Scientist: The target is a response regulator from a Cyclobacteriaceae bacterium, possibly one domain of it, and the binder is an 80-residue minibinder. These are the two sequences we start from.
Target sequence: MSKVLLVDDEEDICILLSQILAKEGFETTYVLNLEDARERLSTERYDSAFIDLNLPDGIGSQLIPLIKEKDSDTKVIVISAFDSGLAKASKEGADYLIKKPFSRSIVLSALNDLDLR
Starting binder: MNFFEFDFKDPEERQNKYFEIIRKSFMEELFELRREGKLSEEEGEKALDQFLDWLDSGDIEEFRRWLKRNGLPDPYRLLQ

Co-folded model of the target and the binder:
């Protein structure tokens, strides 16, 4: 079963993403800040990660090198309300970019484009 | 915050804020019902599916009808 890490300080977004992904057969874990994300990444490998850029303790793209160091094949999907953040995340190694707000169809398209479903 | 009094320069930003407000109101109501034992886990999941269907379809009246049929609060009252 494919494992997905979700990193977003808005828990309702994490719950909505989990609902979409669980129906597609993914095992989801979510955390609400950078510190907790770093802790999860130190002990577990994930097949993909959905990361919000605006976290209470820093910018979420800081996780990209940690994720890729753990497993370079892990797909990183960055979510942001702002075009400037998405452009920066692309330069920092994000595999896919989603502009908020997202819907079920937008998330499923990302999974298809990354060959994760 | 009154969504319609907020001066947005970007129409996309205004629409994003609209969905943010409704999402937060809907999810807060849902969480409260779950915490109070008034909504089962299965009923909660169905409500989340209906919200996600609305985000794809844009059919607010269908979503509101579903909420009424299922005895759930209408988070869109703030927009009328």
């Amino acid at each position: 079963m494919s494992k997905v890490l979700l990193v977003d300080d808005e828990e309702d977004i994490c719950i909505l993403l989990s609902q979409i992904l669980a129906k597609e057969g993914f095992e989801t874990t979510y955390v609400l800040n950078l510190e907790d994300a770093r802790e999860r990444l130190s002990t577990e490998r994930y097949d993909s990660a959905f990361i919000d850029l605006n976290l209470p303790d820093g910018i979420g793209s800081q996780l990209i090198p940690l994720i890729k160091e753990k497993d370079s094949d892990t797909k990183v999907i960055v979510i942001s309300a702002f075009d400037s953040g998405l452009a920066k995340a692309s330069k920092e190694g994000a595999d896919y970019l989603i502009k908020k707000p997202f819907s079920r169809s937008i998330v499923l398209s990302a999974l298809n484009d990354l060959d994760l479903r | 915050m009154n969504f319609f009094e907020f001066d947005f320069k970007d129409p996309e930003e205004r629409q994003n804020k609209y969905f943010e407000i409704i999402r937060k109101s809907f999810m807060e109501e849902l969480f409260e019902l779950r915490r109070e034992g008034k909504l089962s886990e299965e009923e909660g999941e169905k409500a989340l599916d209906q919200f996600l269907d609305w985000l794809d379809s844009g059919d607010i009246e269908e979503f509101r009808r579903w909420l009424k049929r299922n005895g759930l609060p209408d988070p869109y009252r703030l927009l009328q």
Where on the target does the binder sit?

Colleague: Two binder helices cover one target helix and the loops beside it. Binder helix 1 lies near the target's E10 and D12, which are acidic, its greasy I13, I15 and L16, and P101 in a loop. Binder helix 2 covers the target's L16, Q19, I20 and K23, then reaches S103, R104 and S105. So the site has an acidic end, a greasy middle and a basic, polar end. Structures and outcomes alike are computed, not measured: each effect comes from comparing how a structure prediction model scores the interface with and without the change. Whether any of these designs really binds is unknown.

Scientist: The first round pairs E20D with D56E. The binder's E20, on helix 1, sits close to the target's E10, a like charge. The binder's D56, on helix 2, hydrogen-bonds to S103 and S105, including the backbone of S105. What happens when one acid is shortened and the other lengthened?

Colleague: The double mutant is less likely to bind, by the model, so the starting design remains the current lead. D20 has no steady target contact, while E56 keeps every contact D56 had. The contacts don't explain the drop, and the round can't say which mutation causes it.

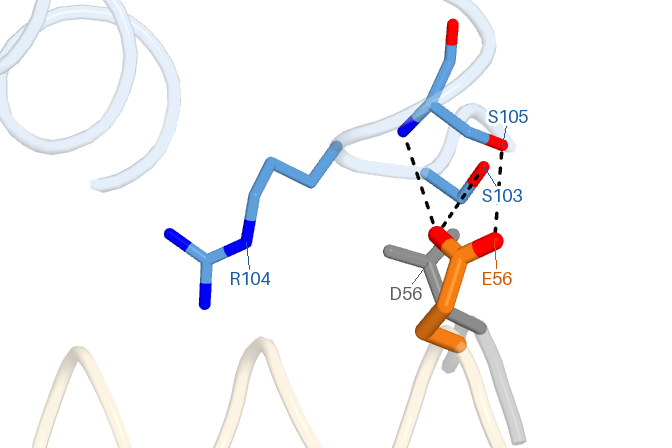
Close-up of D56E near the target's S103, R104 and S105, with the old side chain in gray, the new one in orange and the target's residues in blue. Dashes in these pictures mark polar contacts in a single prediction; the text follows the consensus of the predictions, so the two can differ.

Scientist: Next is E45S, at the start of helix 2. The binder's E45 touches the target only through its own backbone, which hydrogen-bonds to Q19. Does a small polar side chain change anything?

Colleague: By the model, this version is more likely to bind, and it becomes the current lead. S45 keeps the backbone hydrogen bond and adds one from its side chain to the same Q19. That extra polar pairing is the likely reason, since nothing else is mutated.

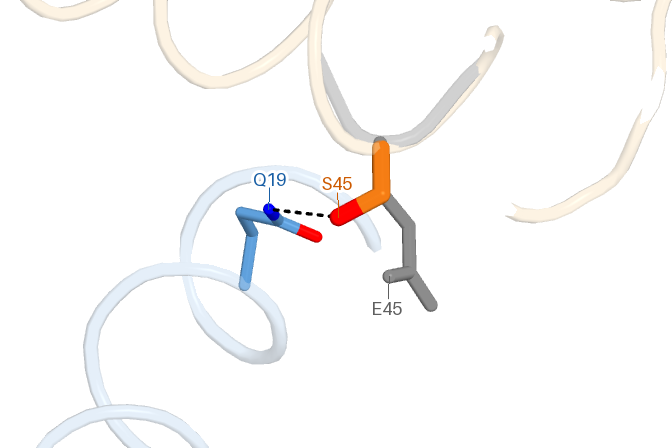
Close-up of E45S beside the target's Q19.

Scientist: The following round carries N16S and L52I. The binder's N16 packs against the target's P101, and its L52 sits among L16, Q19, I20 and R104. Both new residues are modest swaps. How do they fare?

Colleague: The pair is less likely to bind, by the model, and the current lead stays. S16 only grazes P101, though I52 still reaches all four of its neighbors. Nearby, the binder's D49 loses its salt bridge and backbone hydrogen bond to R104, while D56 picks up contact with R104. The lost charge pairing may matter, but the two mutations aren't separated.

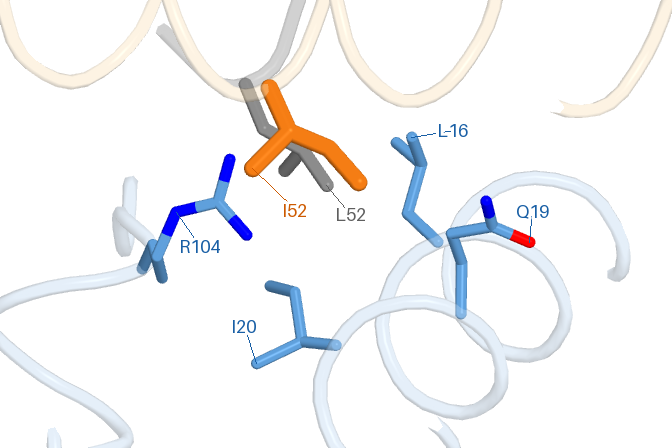
Close-up of L52I among the target's L16, Q19, I20 and R104.

Scientist: K24L and F31T come together on helix 1. The binder's K24 forms a salt bridge with the target's E10, and its F31 packs on D12 and I15. What if the charge and the ring both go?

Colleague: The model makes this one much less likely to bind, so it isn't carried forward. L24 has only a slight contact with D12, and T31 has no steady contact at all. Leucine can't pair with an acid, and threonine is far smaller than phenylalanine; either loss could be responsible.

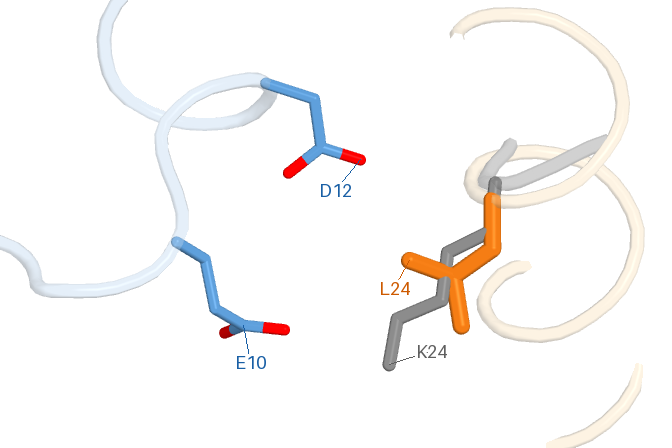
Close-up of K24L near the target's E10 and D12.

Scientist: Now E20D returns, with D53E and L55A. The binder's D53 has a salt bridge with the target's R104, L55 packs on S103, and E20 is still near E10. What does the trio do?

Colleague: Very little: by the model it is about as likely to bind as the current lead, which stays in place. D20 and E53 have no steady contacts, yet A55 still touches S103. D49 loses its backbone hydrogen bond to R104, and the binder's F19 gains contact with P101. Small gains and losses may be cancelling out, so D53's salt bridge looks less than essential.

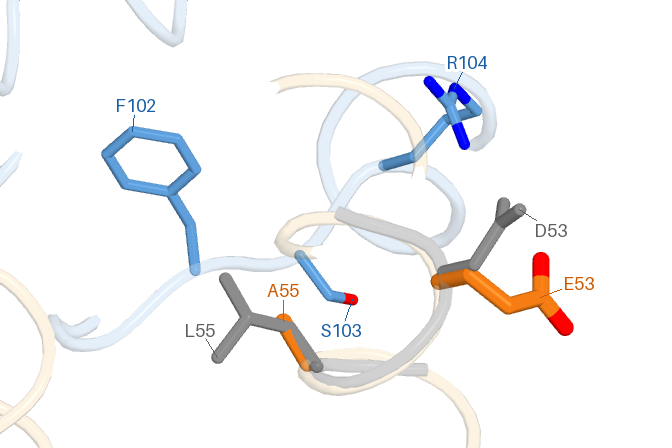
Close-up of L55A and D53E near the target's F102, S103 and R104.

Scientist: R23I is alone in its round. The binder's R23 makes salt bridges with the target's E10 and D12 and also lies against I13 and L16. Can a purely greasy residue replace it?

Colleague: Not in the prediction, where the design becomes much less likely to bind. The current lead is unchanged. I23 keeps only L16, and contacts elsewhere shift: N16 loses P101, F31 loses D12 and L52 loses Q19, although F19 gains P101. Isoleucine has no charge to offer two acids, which probably accounts for much of the fall.

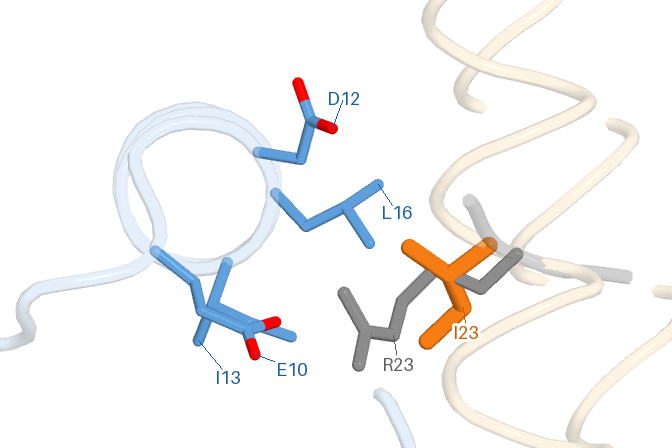
Close-up of R23I near the target's E10, D12, I13 and L16.

Scientist: S45L goes back to the start of helix 2. In the current lead, S45 hydrogen-bonds to the target's Q19 through both backbone and side chain. What does a larger, greasy residue do there?

Colleague: It leaves the design less likely to bind, by the model, and S45 is kept. L45 makes only a faint contact with Q19, and both hydrogen bonds are gone. A leucine side chain can't hydrogen-bond, so it is probably a poor partner for a polar glutamine.

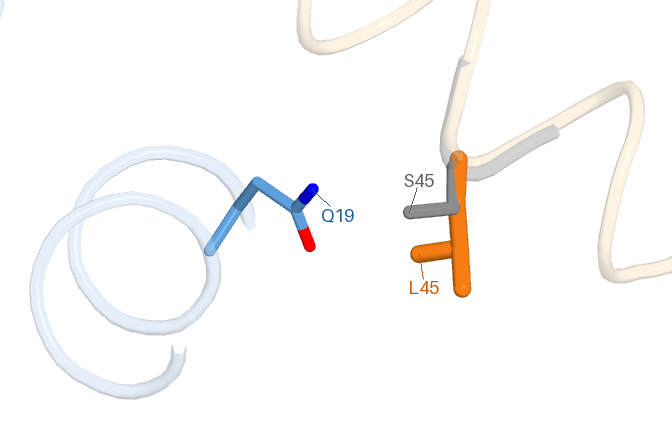
Close-up of S45L beside the target's Q19.

Scientist: This round has three mutations: F31L, L52D and D53A. The binder's F31 packs on the target's D12 and I15, L52 on L16, Q19, I20 and R104, and D53 pairs with R104. How does the set do?

Colleague: It is much less likely to bind, by the model, and is set aside. The prediction no longer settles on one placement, so new contacts can't be read. A charged aspartate in place of L52, beside L16 and I20, is a plausible culprit, but three changes at once leave that open.

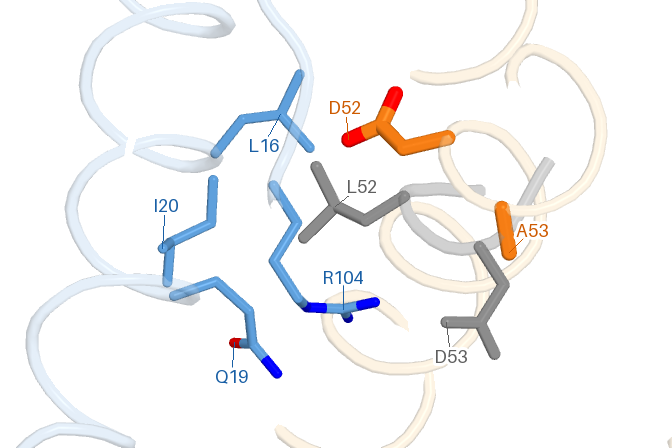
Close-up of L52D and D53A laid onto the earlier design's pose, with the target's L16, Q19, I20 and R104.

Scientist: L55A now comes without companions. The binder's L55 packs on the target's S103. Does trimming it matter?

Colleague: By the model, the chance of binding hardly moves, and the current lead keeps L55. A55 still touches S103, F19 gains contact with P101, and D56 gains a salt bridge with R104. The leucine's extra bulk seems to contribute little here.

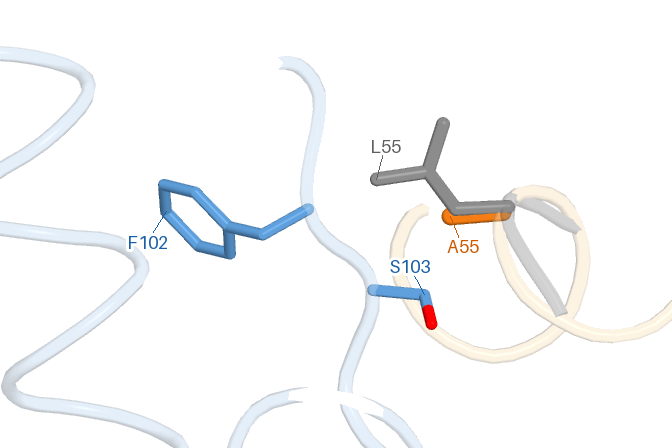
Close-up of L55A near the target's F102 and S103.

Scientist: M27R is another single mutation. The binder's M27, in the middle of helix 1, packs on the target's D12, I15 and L16. With an acid so close, would an arginine suit the spot?

Colleague: The model says otherwise: the design is much less likely to bind, and M27 remains. No dependable placement emerges, so any contact between R27 and D12 is unknown. The likely problem is a charged side chain where I15 and L16 offer a greasy surface.

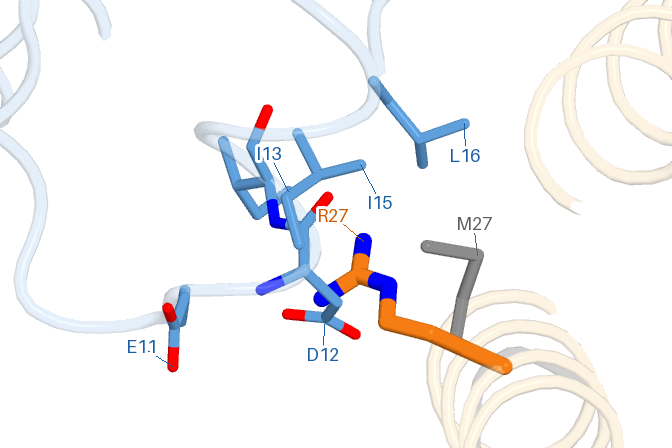
Close-up of M27R laid onto the earlier design's pose, with the target's E11, D12, I13, I15 and L16.

Scientist: N16I, E20D and D49L arrive together. The binder's N16 packs on the target's P101, and E20 is near E10. D49 hydrogen-bonds to Q19 and makes salt bridges with K23 and R104. What is the result?

Colleague: A design much less likely to bind, by the model, so the current lead holds. Its pose is too uncertain to list contacts. D49L removes a negative charge facing two basic residues, which probably hurts, though the round doesn't isolate it.

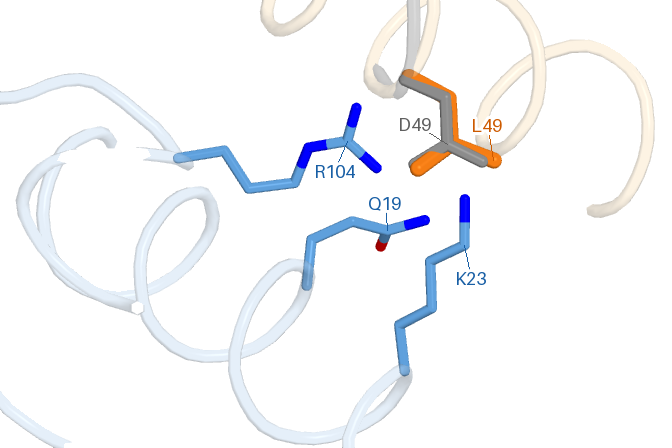
Close-up of D49L near the target's Q19, K23 and R104.

Scientist: Then come R23M, M27Q and L52Y. In the current lead, R23 pairs with the target's E10 and D12, M27 packs on D12, I15 and L16, and L52 packs on L16, Q19, I20 and R104. What do these three do?

Colleague: Together they are much less likely to bind, by the model, and none is kept. Again there is no trustworthy placement to read. Losing the arginine's charge is one likely cause, in keeping with R23I, but the shares of M27Q and L52Y can't be told apart.

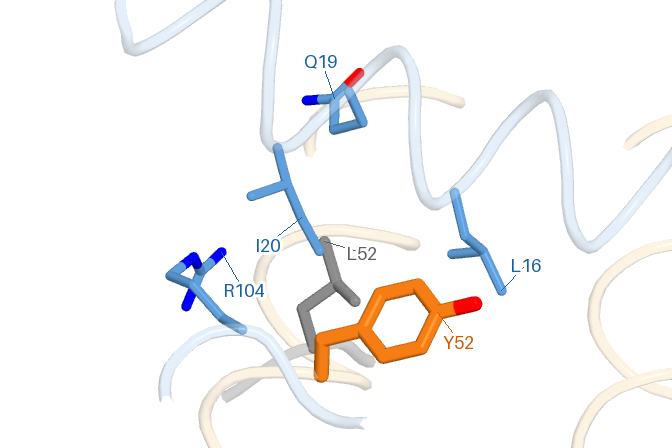
Close-up of L52Y laid onto the earlier design's pose, with the target's L16, Q19, I20 and R104.

Scientist: F19I and M27F are both on helix 1. The binder's F19 has no steady target contact in the current lead, and M27 covers D12, I15 and L16. Does this exchange of shapes help or hurt?

Colleague: It helps in the prediction: the design is more likely to bind, by the model, and is the new current lead. I19 now packs on P101, and F27 covers the same three residues as M27. R23 adds packing on D12, while F31 loses D12. Phenylalanine's larger aromatic face may suit I15 and L16, but the two mutations share the credit.

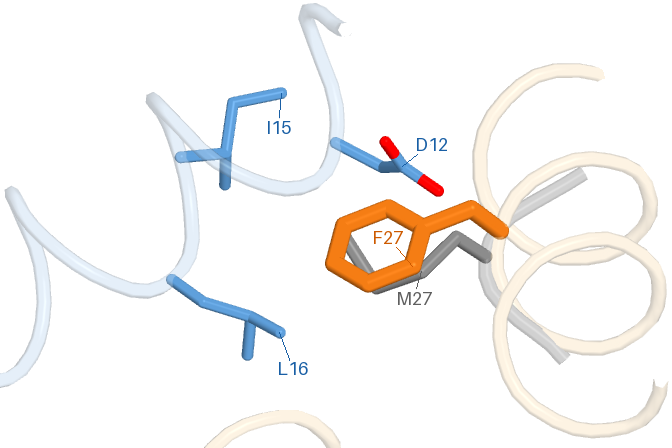
Close-up of M27F near the target's D12, I15 and L16.

Scientist: From that lead, the round is N16A, Q50A and L55M. The binder's N16 packs on the target's P101, Q50 has no steady contact, and L55 packs on S103. Where does this go?

Colleague: Upward: the triple mutant is more likely to bind, by the model, and takes over as the current lead. A16 still packs on P101, A50 touches nothing steadily, and M55 reaches P101 as well as S103. Methionine's long, nonpolar side chain may explain the added contact, though the gain can't be assigned to one mutation.

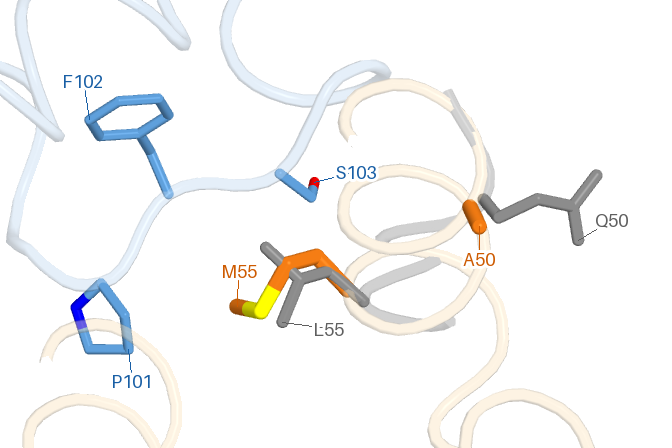
Close-up of L55M and Q50A near the target's P101, F102 and S103.

Scientist: F27Y and F51G are next. The binder's F27 packs on the target's D12, I15 and L16, and F51 also packs on L16. Can the site take a hydroxyl on one ring and the loss of the other?

Colleague: The combination is much less likely to bind, by the model, and both phenylalanines stay. There is no reliable pose to inspect. Glycine has no side chain to cover L16, a probable weakness, but the effect of F27Y alone remains unknown.

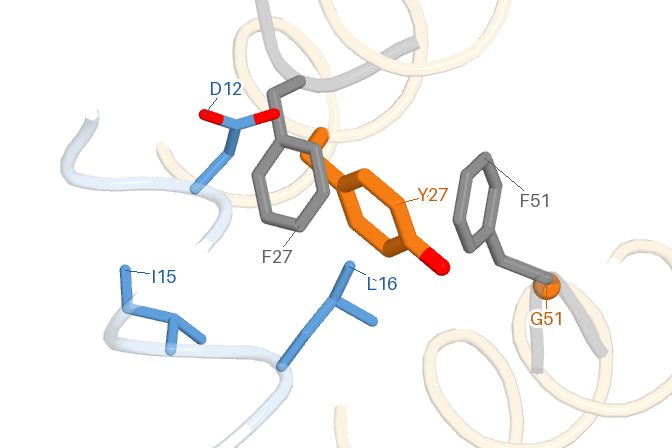
Close-up of F27Y and F51G near the target's D12, I15 and L16.

Scientist: F6R and Q15R put two positive charges on the binder, at positions with no steady target contact. Does the extra charge register?

Colleague: Hardly. By the model, binding is about as likely as before, and the current lead stands. R6 and R15 still touch nothing steadily, which fits the flat result. The one shift is a backbone hydrogen bond from D49 to R104.

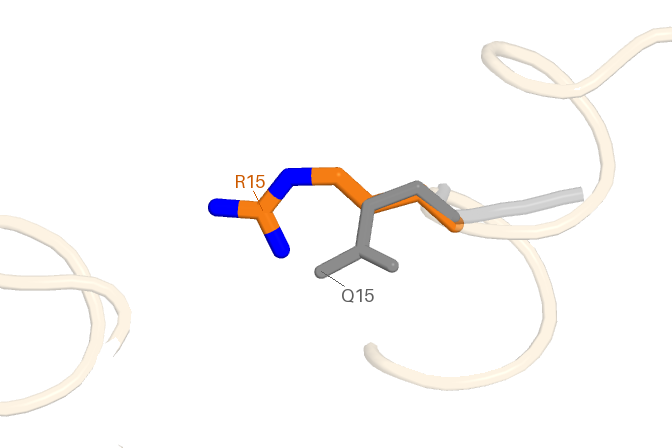
Close-up of Q15R, with no target residue close enough to be drawn.

Scientist: Which design is best overall, then?

Colleague: The one from the N16A, Q50A and L55M round. It also carries E45S, F19I and M27F, and it is much more likely to bind than the starting design, by the model, with a confident predicted interface.
Final binder: MNFFEFDFKDPEERQAKYIEIIRKSFFEELFELRREGKLSEEEGSKALDAFLDWMDSGDIEEFRRWLKRNGLPDPYRLLQ

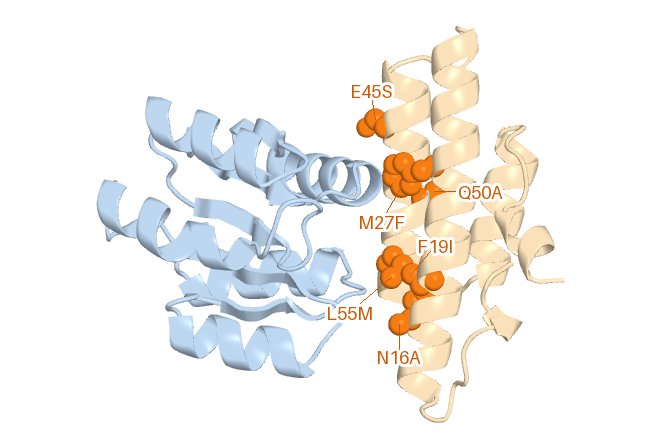
The whole final complex, with the target in pale blue, the binder in pale orange and the side chains that differ from the start as orange spheres.

Scientist: What does this target want from a binder?

Colleague: At the acidic end, the predictions favor positive charge. R23 faces the target's E10 and D12, and replacing it with isoleucine alone costs a great deal. K24 pairs with E10 too, but was only tested alongside F31T.

In the middle, they favor greasy side chains over I15, L16 and I20. Position 27 is the clearest case: arginine alone fails badly in the model, while phenylalanine is in an improved pair. F31, F51 and L52 appear to support the same surface, though their mutations always came with others.

Scientist: And the polar, basic end?

Colleague: There, a small polar residue at 45 suits the target's Q19: serine improves on glutamate, and leucine undoes the benefit. An acid at 49 makes sense opposite K23 and R104, although D49L was never tested alone. D53 looks more tolerant, since D53E sat in a round that changed little.

Near P101 and S103, compact or flexible nonpolar residues are reasonable: alanine at 16, isoleucine at 19, methionine at 55. All three come from combined rounds, so hold them loosely. Above all, the predictions advise against removing the arginine at 23, placing a charge at 27, or putting a greasy side chain against Q19.